Student: A glutamate sits on a strand of this site, among aspartates and aromatic side chains. The target is a nucleotidyltransferase from the Bacteroidota/Chlorobiota group, and the binder is a nanobody, each numbered sequentially along its chain.

Target: MDKKYALNIAKRFSAEIKNIISAENVILFGSYAKGNYHKWSDIDIAIIVKNSNFDYFDIYKKLGAITLKLDTRIEPIIMDRTKDYSGFIESIKKEGIVIRS

Starting nanobody: QVQLVETGGGLVQPGGSLRLSCTASGFTISMFWMTWYRQAPGKQRELVAVINRSGSSTNYTDSVRGRFTISRDNTKNMVYLQMNSLKPEDTAVYYCNVFNGNSWGQGTQVTVSS

Predicted complex (target, then binder):
Amino acid sequence: MDKKYALNIAKRFSAEIKNIISAENVILFGSYAKGNYHKWSDIDIAIIVKNSNFDYFDIYKKLGAITLKLDTRIEPIIMDRTKDYSGFIESIKKEGIVIRS
Amino acid sequence: QVQLVETGGGLVQPGGSLRLSCTASGFTISMFWMTWYRQAPGKQRELVAVINRSGSSTNYTDSVRGRFTISRDNTKNMVYLQMNSLKPEDTAVYYCNVFNGNSWGQGTQVTVSS
């Protein structure tokens, strides 16, 4: 029900960010991956990139503008696959739903 | 001027608890996922906990899951780490940061020893 909505929003978000950042993967995770969502649940979206040759503050500002257009519950996080996040990327890939192939 | 100030560290016995605080200035944490990292002597800095912008979603490294709790107060521009059931292996300098941030504070020393 709301999982179907979250997937649809994640797909639209993925399409909107193409002009801002070159994502290798876009993954919906968090409460929707666990199946335990409610009315105010955040839509946690991981943006996996091959490199972080950009200004994070500028990119997050642009992502914020997109969330205002789509759904303010979207919680984007950018993760560079070449950096060590102590297993966090692996956890997201294991428990999340890949939005792009 | 981005600044992060960690406090609340100290010497504690195994099984004890500590609450770490992080005060941010020069930016508003409400726009960012926030993290706690730690660095033990001779080891690489490792991610311990992460929290999304609203505080509704958290994740932890396996070694602390169930014992540590990250939280945030966006109105005070602060991040916290509640550490329970502390072990000697938790001995480290603890740092908070913006996720993917490269501006580090001094950290706060946590020493777990009998």

How are the designs judged?

Tutor: Each is compared with the parent, the best design so far. Structures and outcomes alike come from computation, not experiment.

Student: The binder's Ser57, in CDR2, hydrogen-bonds to target Asp44. What about valine in its place?

Tutor: It underperforms in silico. Valine only grazes Asp44, and binder Trp33 stops packing against target Asp44 and Glu75. The acid probably prefers a hydroxyl as its neighbor.

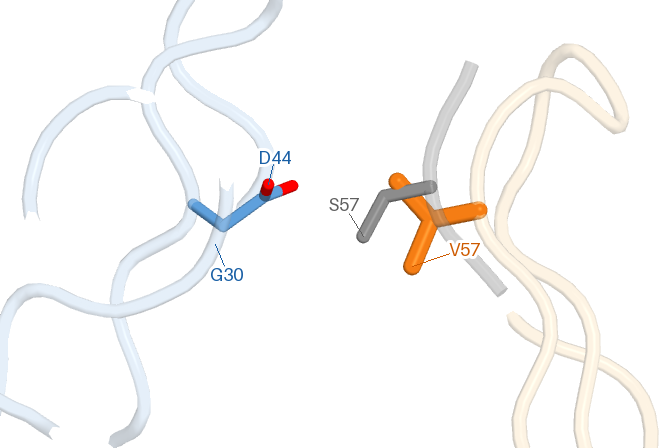
Valine (orange) in place of Ser57 (gray), with target Gly30 and Asp44 (blue). Each close-up shows one of several predicted models, with close polar atoms joined by dashes; the discussion ignores those that don't recur across predictions.

Student: CDR3's Asn100 contacts target Tyr56 and Tyr85, hydrogen-bonding to the latter and to the Ile78 backbone. What does glycine do there?

Tutor: That design is superior by the score and becomes the parent. Glycine merely brushes Tyr56, while binder Phe32 gains packing against target Tyr60. Removing the side chain may let the loops settle better.

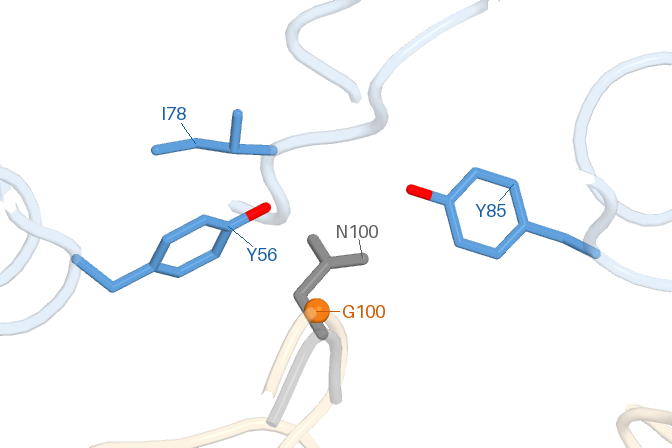
Glycine in place of Asn100, with target Tyr56, Ile78 and Tyr85.

Student: And histidine in place of CDR2's Asn52, which hydrogen-bonds to target Asp44 and rests against Glu75?

Tutor: It underperforms badly in silico, and no reliable pose emerges. The ring may be too bulky here.

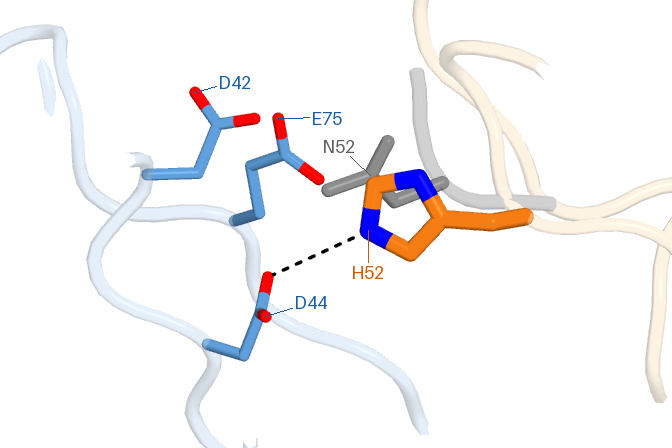
Histidine in place of Asn52, with target Asp42, Asp44 and Glu75.

Student: What about tyrosine in place of Gly100, which hardly reaches target Tyr56?

Tutor: The design is far inferior by the score. Its placement is uncertain, so crowding is only a guess.

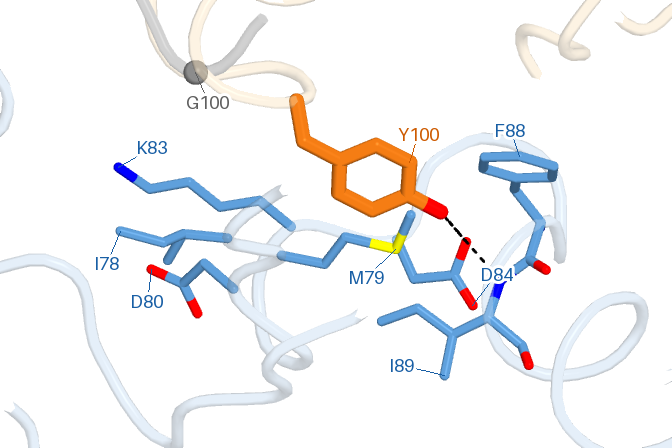
Tyrosine in place of Gly100, with target Met79, Asp80 and Lys83.

Student: Suppose arginine replaces CDR1's Met31, which grazes target Tyr60, and serine replaces Gly100, beside target Tyr56?

Tutor: Together they underperform in silico. Arginine finds no lasting partner, while serine meets target Met79 and hydrogen-bonds to the Asp80 backbone. Despite other new contacts, binder Asn52 loses its bond to target Asp44, and binder Ser54 its backbone bond to Glu75. Neither substitution can be blamed alone.

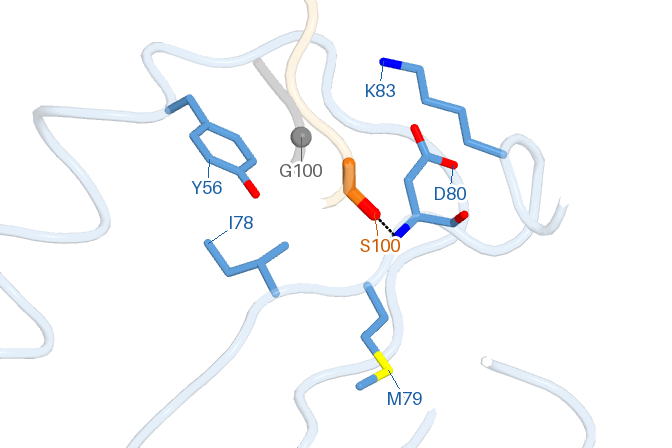
Serine in place of Gly100, with target Tyr56, Met79 and Asp80.

Student: How about arginine in place of Asn52, next to target Asp44 and Glu75?

Tutor: By the score, it is far inferior. Arginine forms a salt bridge with Asp44, but binder Trp33 trades its contacts with target Asp44 and Pro76 for new ones with Glu75 and Phe88. The longer side chain seems to displace the tryptophan.

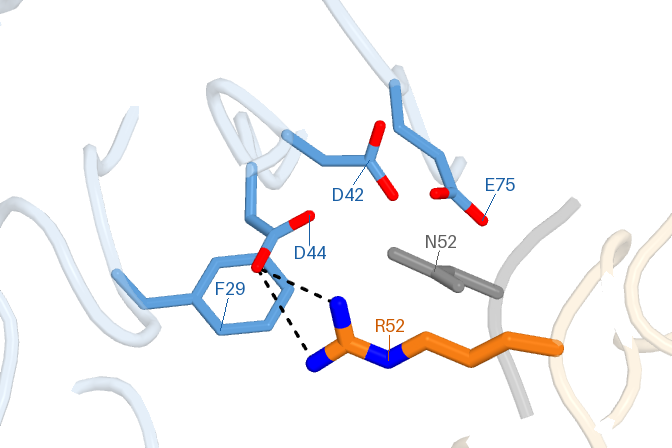
Arginine in place of Asn52, with target Asp42, Asp44 and Glu75.

Student: CDR3's Phe99 lies against target Ile77, Met79, Tyr85 and Phe88. What about glycine there, with arginine in place of Gly100, near target Tyr56?

Tutor: The pair underperforms heavily in silico, with no dependable pose. Lost hydrophobic packing, added bulk at position 100, or both could be responsible.

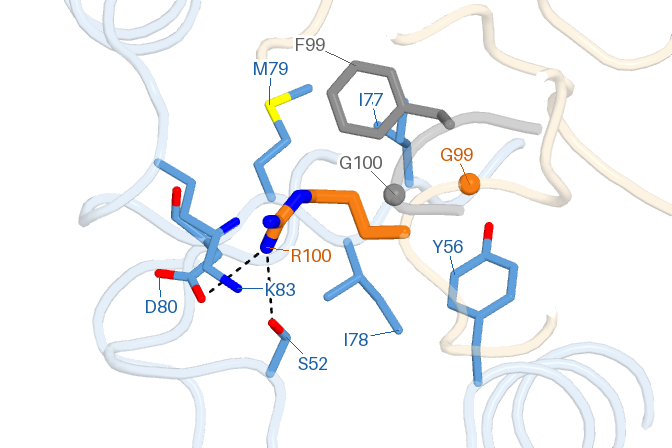
Glycine in place of Phe99 and arginine in place of Gly100, with target Tyr56, Ile77 and Met79.

Student: CDR2's Arg53 hydrogen-bonds to the target's Ile74 backbone and holds Glu75 through packing, a salt bridge and a backbone bond. What if methionine replaces it, with lysine in place of Met31, near target Tyr60?

Tutor: This outperforms the parent in silico, and both substitutions are carried forward. Met53 keeps the backbone bond and lies against target Tyr60, Glu75 and Pro76, while Lys31 only skims Tyr60. Binder Asn52 and Ser54 gain bonds to Glu75, though Ser57 loses its bond to Asp44 and Trp33 its packing on Pro76. The new packing may help, but neither substitution is tested alone.

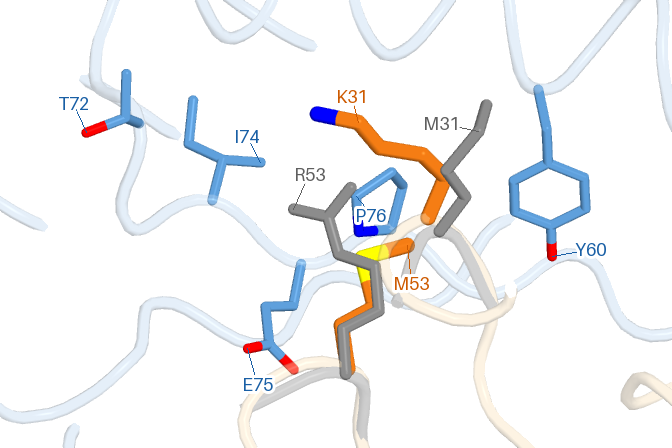
Methionine in place of Arg53 and lysine in place of Met31, with target Tyr60, Glu75 and Pro76.

Student: CDR1's Trp33 touches target Phe29, Asp44, Glu75 and Ile77, and hydrogen-bonds to the Pro76 backbone. What does arginine do there?

Tutor: It is far inferior by the score and cannot be placed with confidence. A flexible, charged chain is probably a poor substitute for the broad ring.

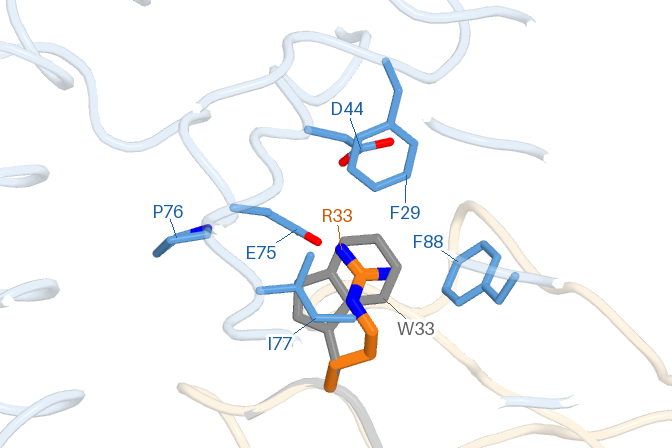
Arginine in place of Trp33, laid onto the parent's pose, with target Phe29, Asp44 and Pro76.

Student: CDR2's Ser54 hydrogen-bonds to target Asp42 and Glu75. What about glutamine there, plus tryptophan in place of Phe99 on the patch around target Met79?

Tutor: In silico, the design underperforms by a wide margin. Glutamine keeps the Asp42 bond and the backbone bond to Glu75, but loses the side-chain one. Tryptophan adds bonds to target Tyr56 and Ile78 but leaves Tyr85. Either larger residue might fit poorly.

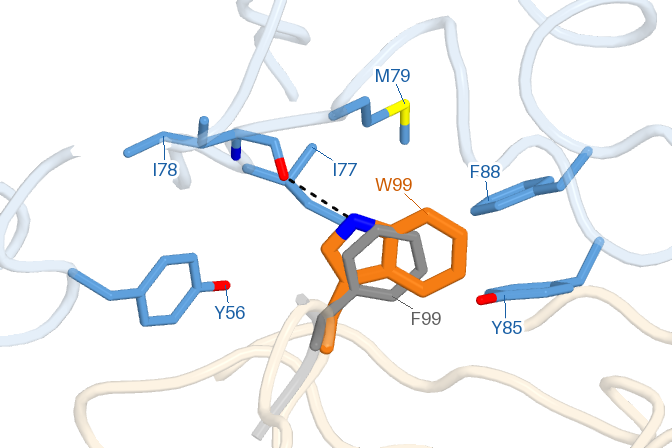
Tryptophan in place of Phe99, with target Ile77, Met79, Tyr85 and Phe88.

Student: And isoleucine in place of CDR2's Asn59, which leans on target Phe88?

Tutor: That is inferior by the score. Isoleucine touches the same ring, so the contacts don't explain it.

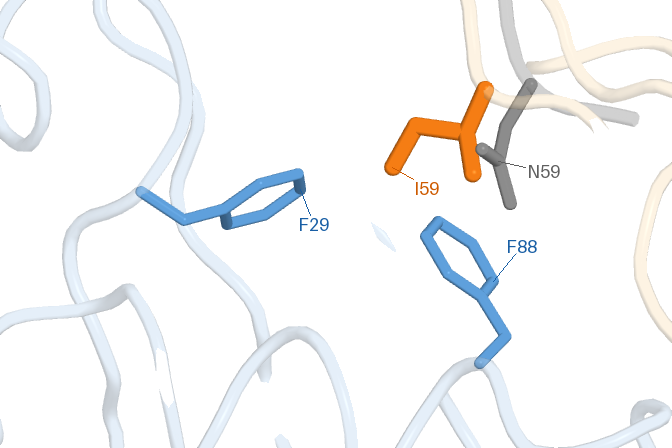
Isoleucine in place of Asn59, with target Phe29 and Phe88.

Student: What about leucine in place of Trp33, against target Phe29 and Ile77?

Tutor: It underperforms severely in silico, without a trustworthy pose. Hydrophobicity alone is apparently not enough.

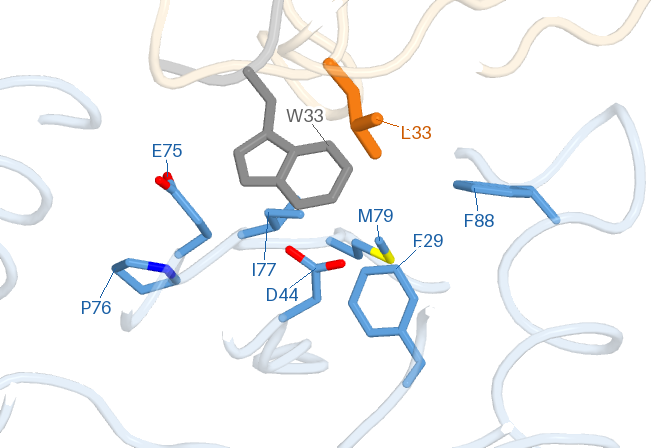
Leucine in place of Trp33, with target Phe29, Pro76 and Ile77.

Student: And tyrosine in place of that tryptophan, with its bond to the target's Pro76 backbone?

Tutor: Tyrosine is also far inferior by the score. It keeps much of the packing but bonds to target Asp44 and the Glu75 backbone instead, and binder Met53 loses target Tyr60. The indole's shape and its bond to Pro76 may both matter.

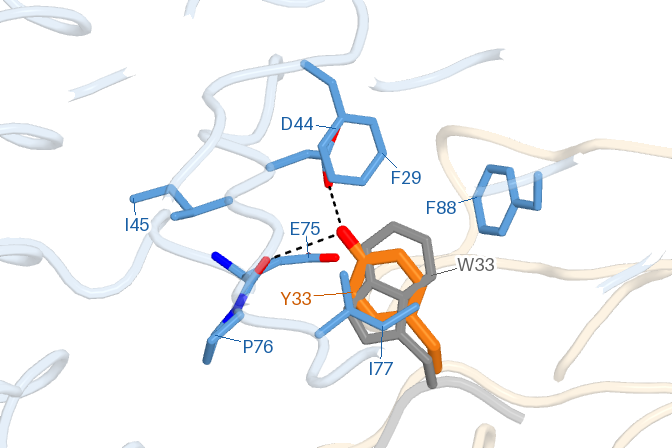
Tyrosine in place of Trp33, with target Phe29, Asp44 and Glu75.

Student: CDR2's Ser56 hydrogen-bonds to target Asp42. What happens with glycine in its place?

Tutor: The design outperforms in silico and becomes the parent. Glycine scarcely contacts Asp42, but binder Trp33 regains packing on target Pro76, and binder Ser57 its bond to Asp44. A more flexible backbone may let those residues seat better.

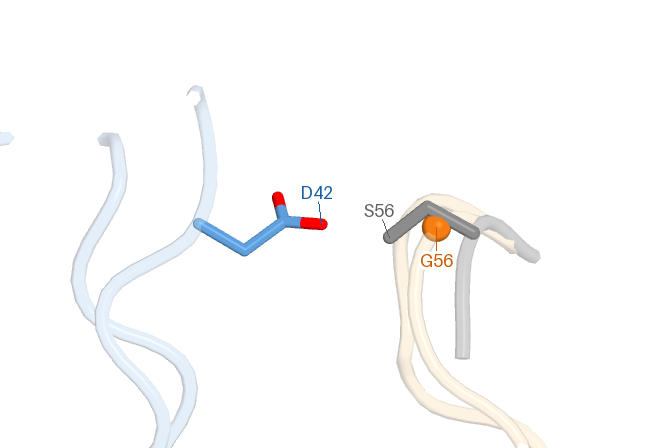
Glycine in place of Ser56, with target Asp42.

Student: In this parent, what about tyrosine in place of Gly100, still just brushing target Tyr56?

Tutor: It again underperforms greatly in silico. Tyrosine lies against target Tyr56, Met79, Asp80 and Lys83, while binder Phe99 loses target Tyr85. Bulk here probably disturbs the neighboring packing.

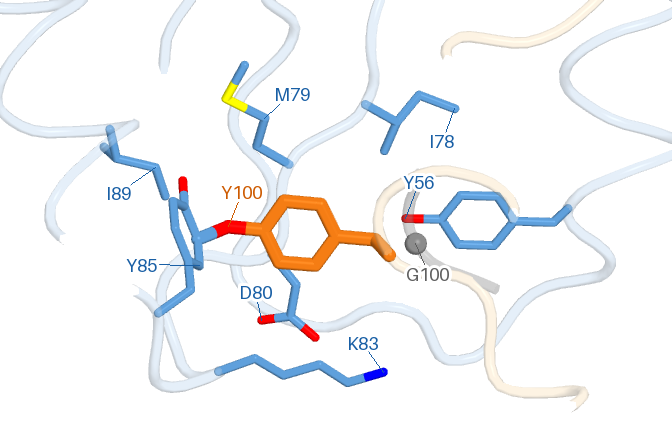
Tyrosine in place of Gly100, with target Tyr56, Met79, Lys83 and Tyr85.

Student: Binder Asn52 now hydrogen-bonds to target Asp42, Asp44 and Glu75. What about leucine there, together with tyrosine in place of Gly100, near target Tyr56?

Tutor: The combination is far inferior by the score, and its pose is unresolved. Leucine cannot make those bonds, but the tyrosine is already costly alone, so leucine's share is unknown.

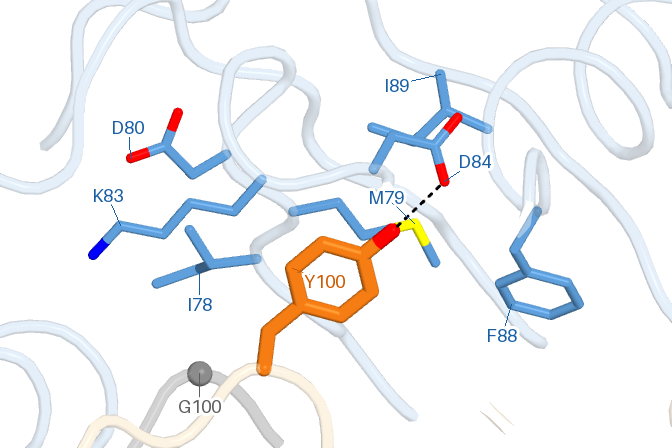
Tyrosine in place of Gly100, with target Ile78, Met79 and Asp80.

Student: Where does that leave the nanobody?

Tutor: The best design overall carries Lys31, Met53, Gly56 and Gly100. It far outperforms the starting nanobody in silico, and its interface is predicted with confidence.

Its sequence: QVQLVETGGGLVQPGGSLRLSCTASGFTISKFWMTWYRQAPGKQRELVAVINMSGGSTNYTDSVRGRFTISRDNTKNMVYLQMNSLKPEDTAVYYCNVFGGNSWGQGTQVTVSS

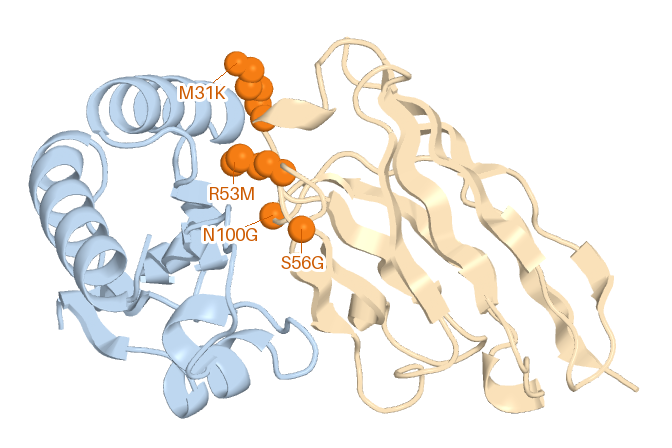
The whole final complex, with the target pale blue, the binder pale orange and the side chains that differ from the start as orange spheres.

Student: What does this target want from a binder?

Tutor: The predictions favor tryptophan at binder position 33, packed against target Phe29 and Ile77 and bonded to the Pro76 backbone. They favor small polar residues at 52, 54 and 57, facing the target's Asp42, Asp44 and Glu75. Phenylalanine at 99 covers the hydrophobic patch around target Met79, and methionine at 53 reaches target Tyr60, although the evidence for 53, 54 and 99 comes only from paired substitutions.

At 56 and 100 they favor glycine, even at the cost of hydrogen bonds. They disfavor replacing Trp33, adding bulk at 52 or 100, and putting branched hydrophobic residues at 57 or 59. A new contact, even a salt bridge, seems worth little if it unsettles the binder's aromatic anchors.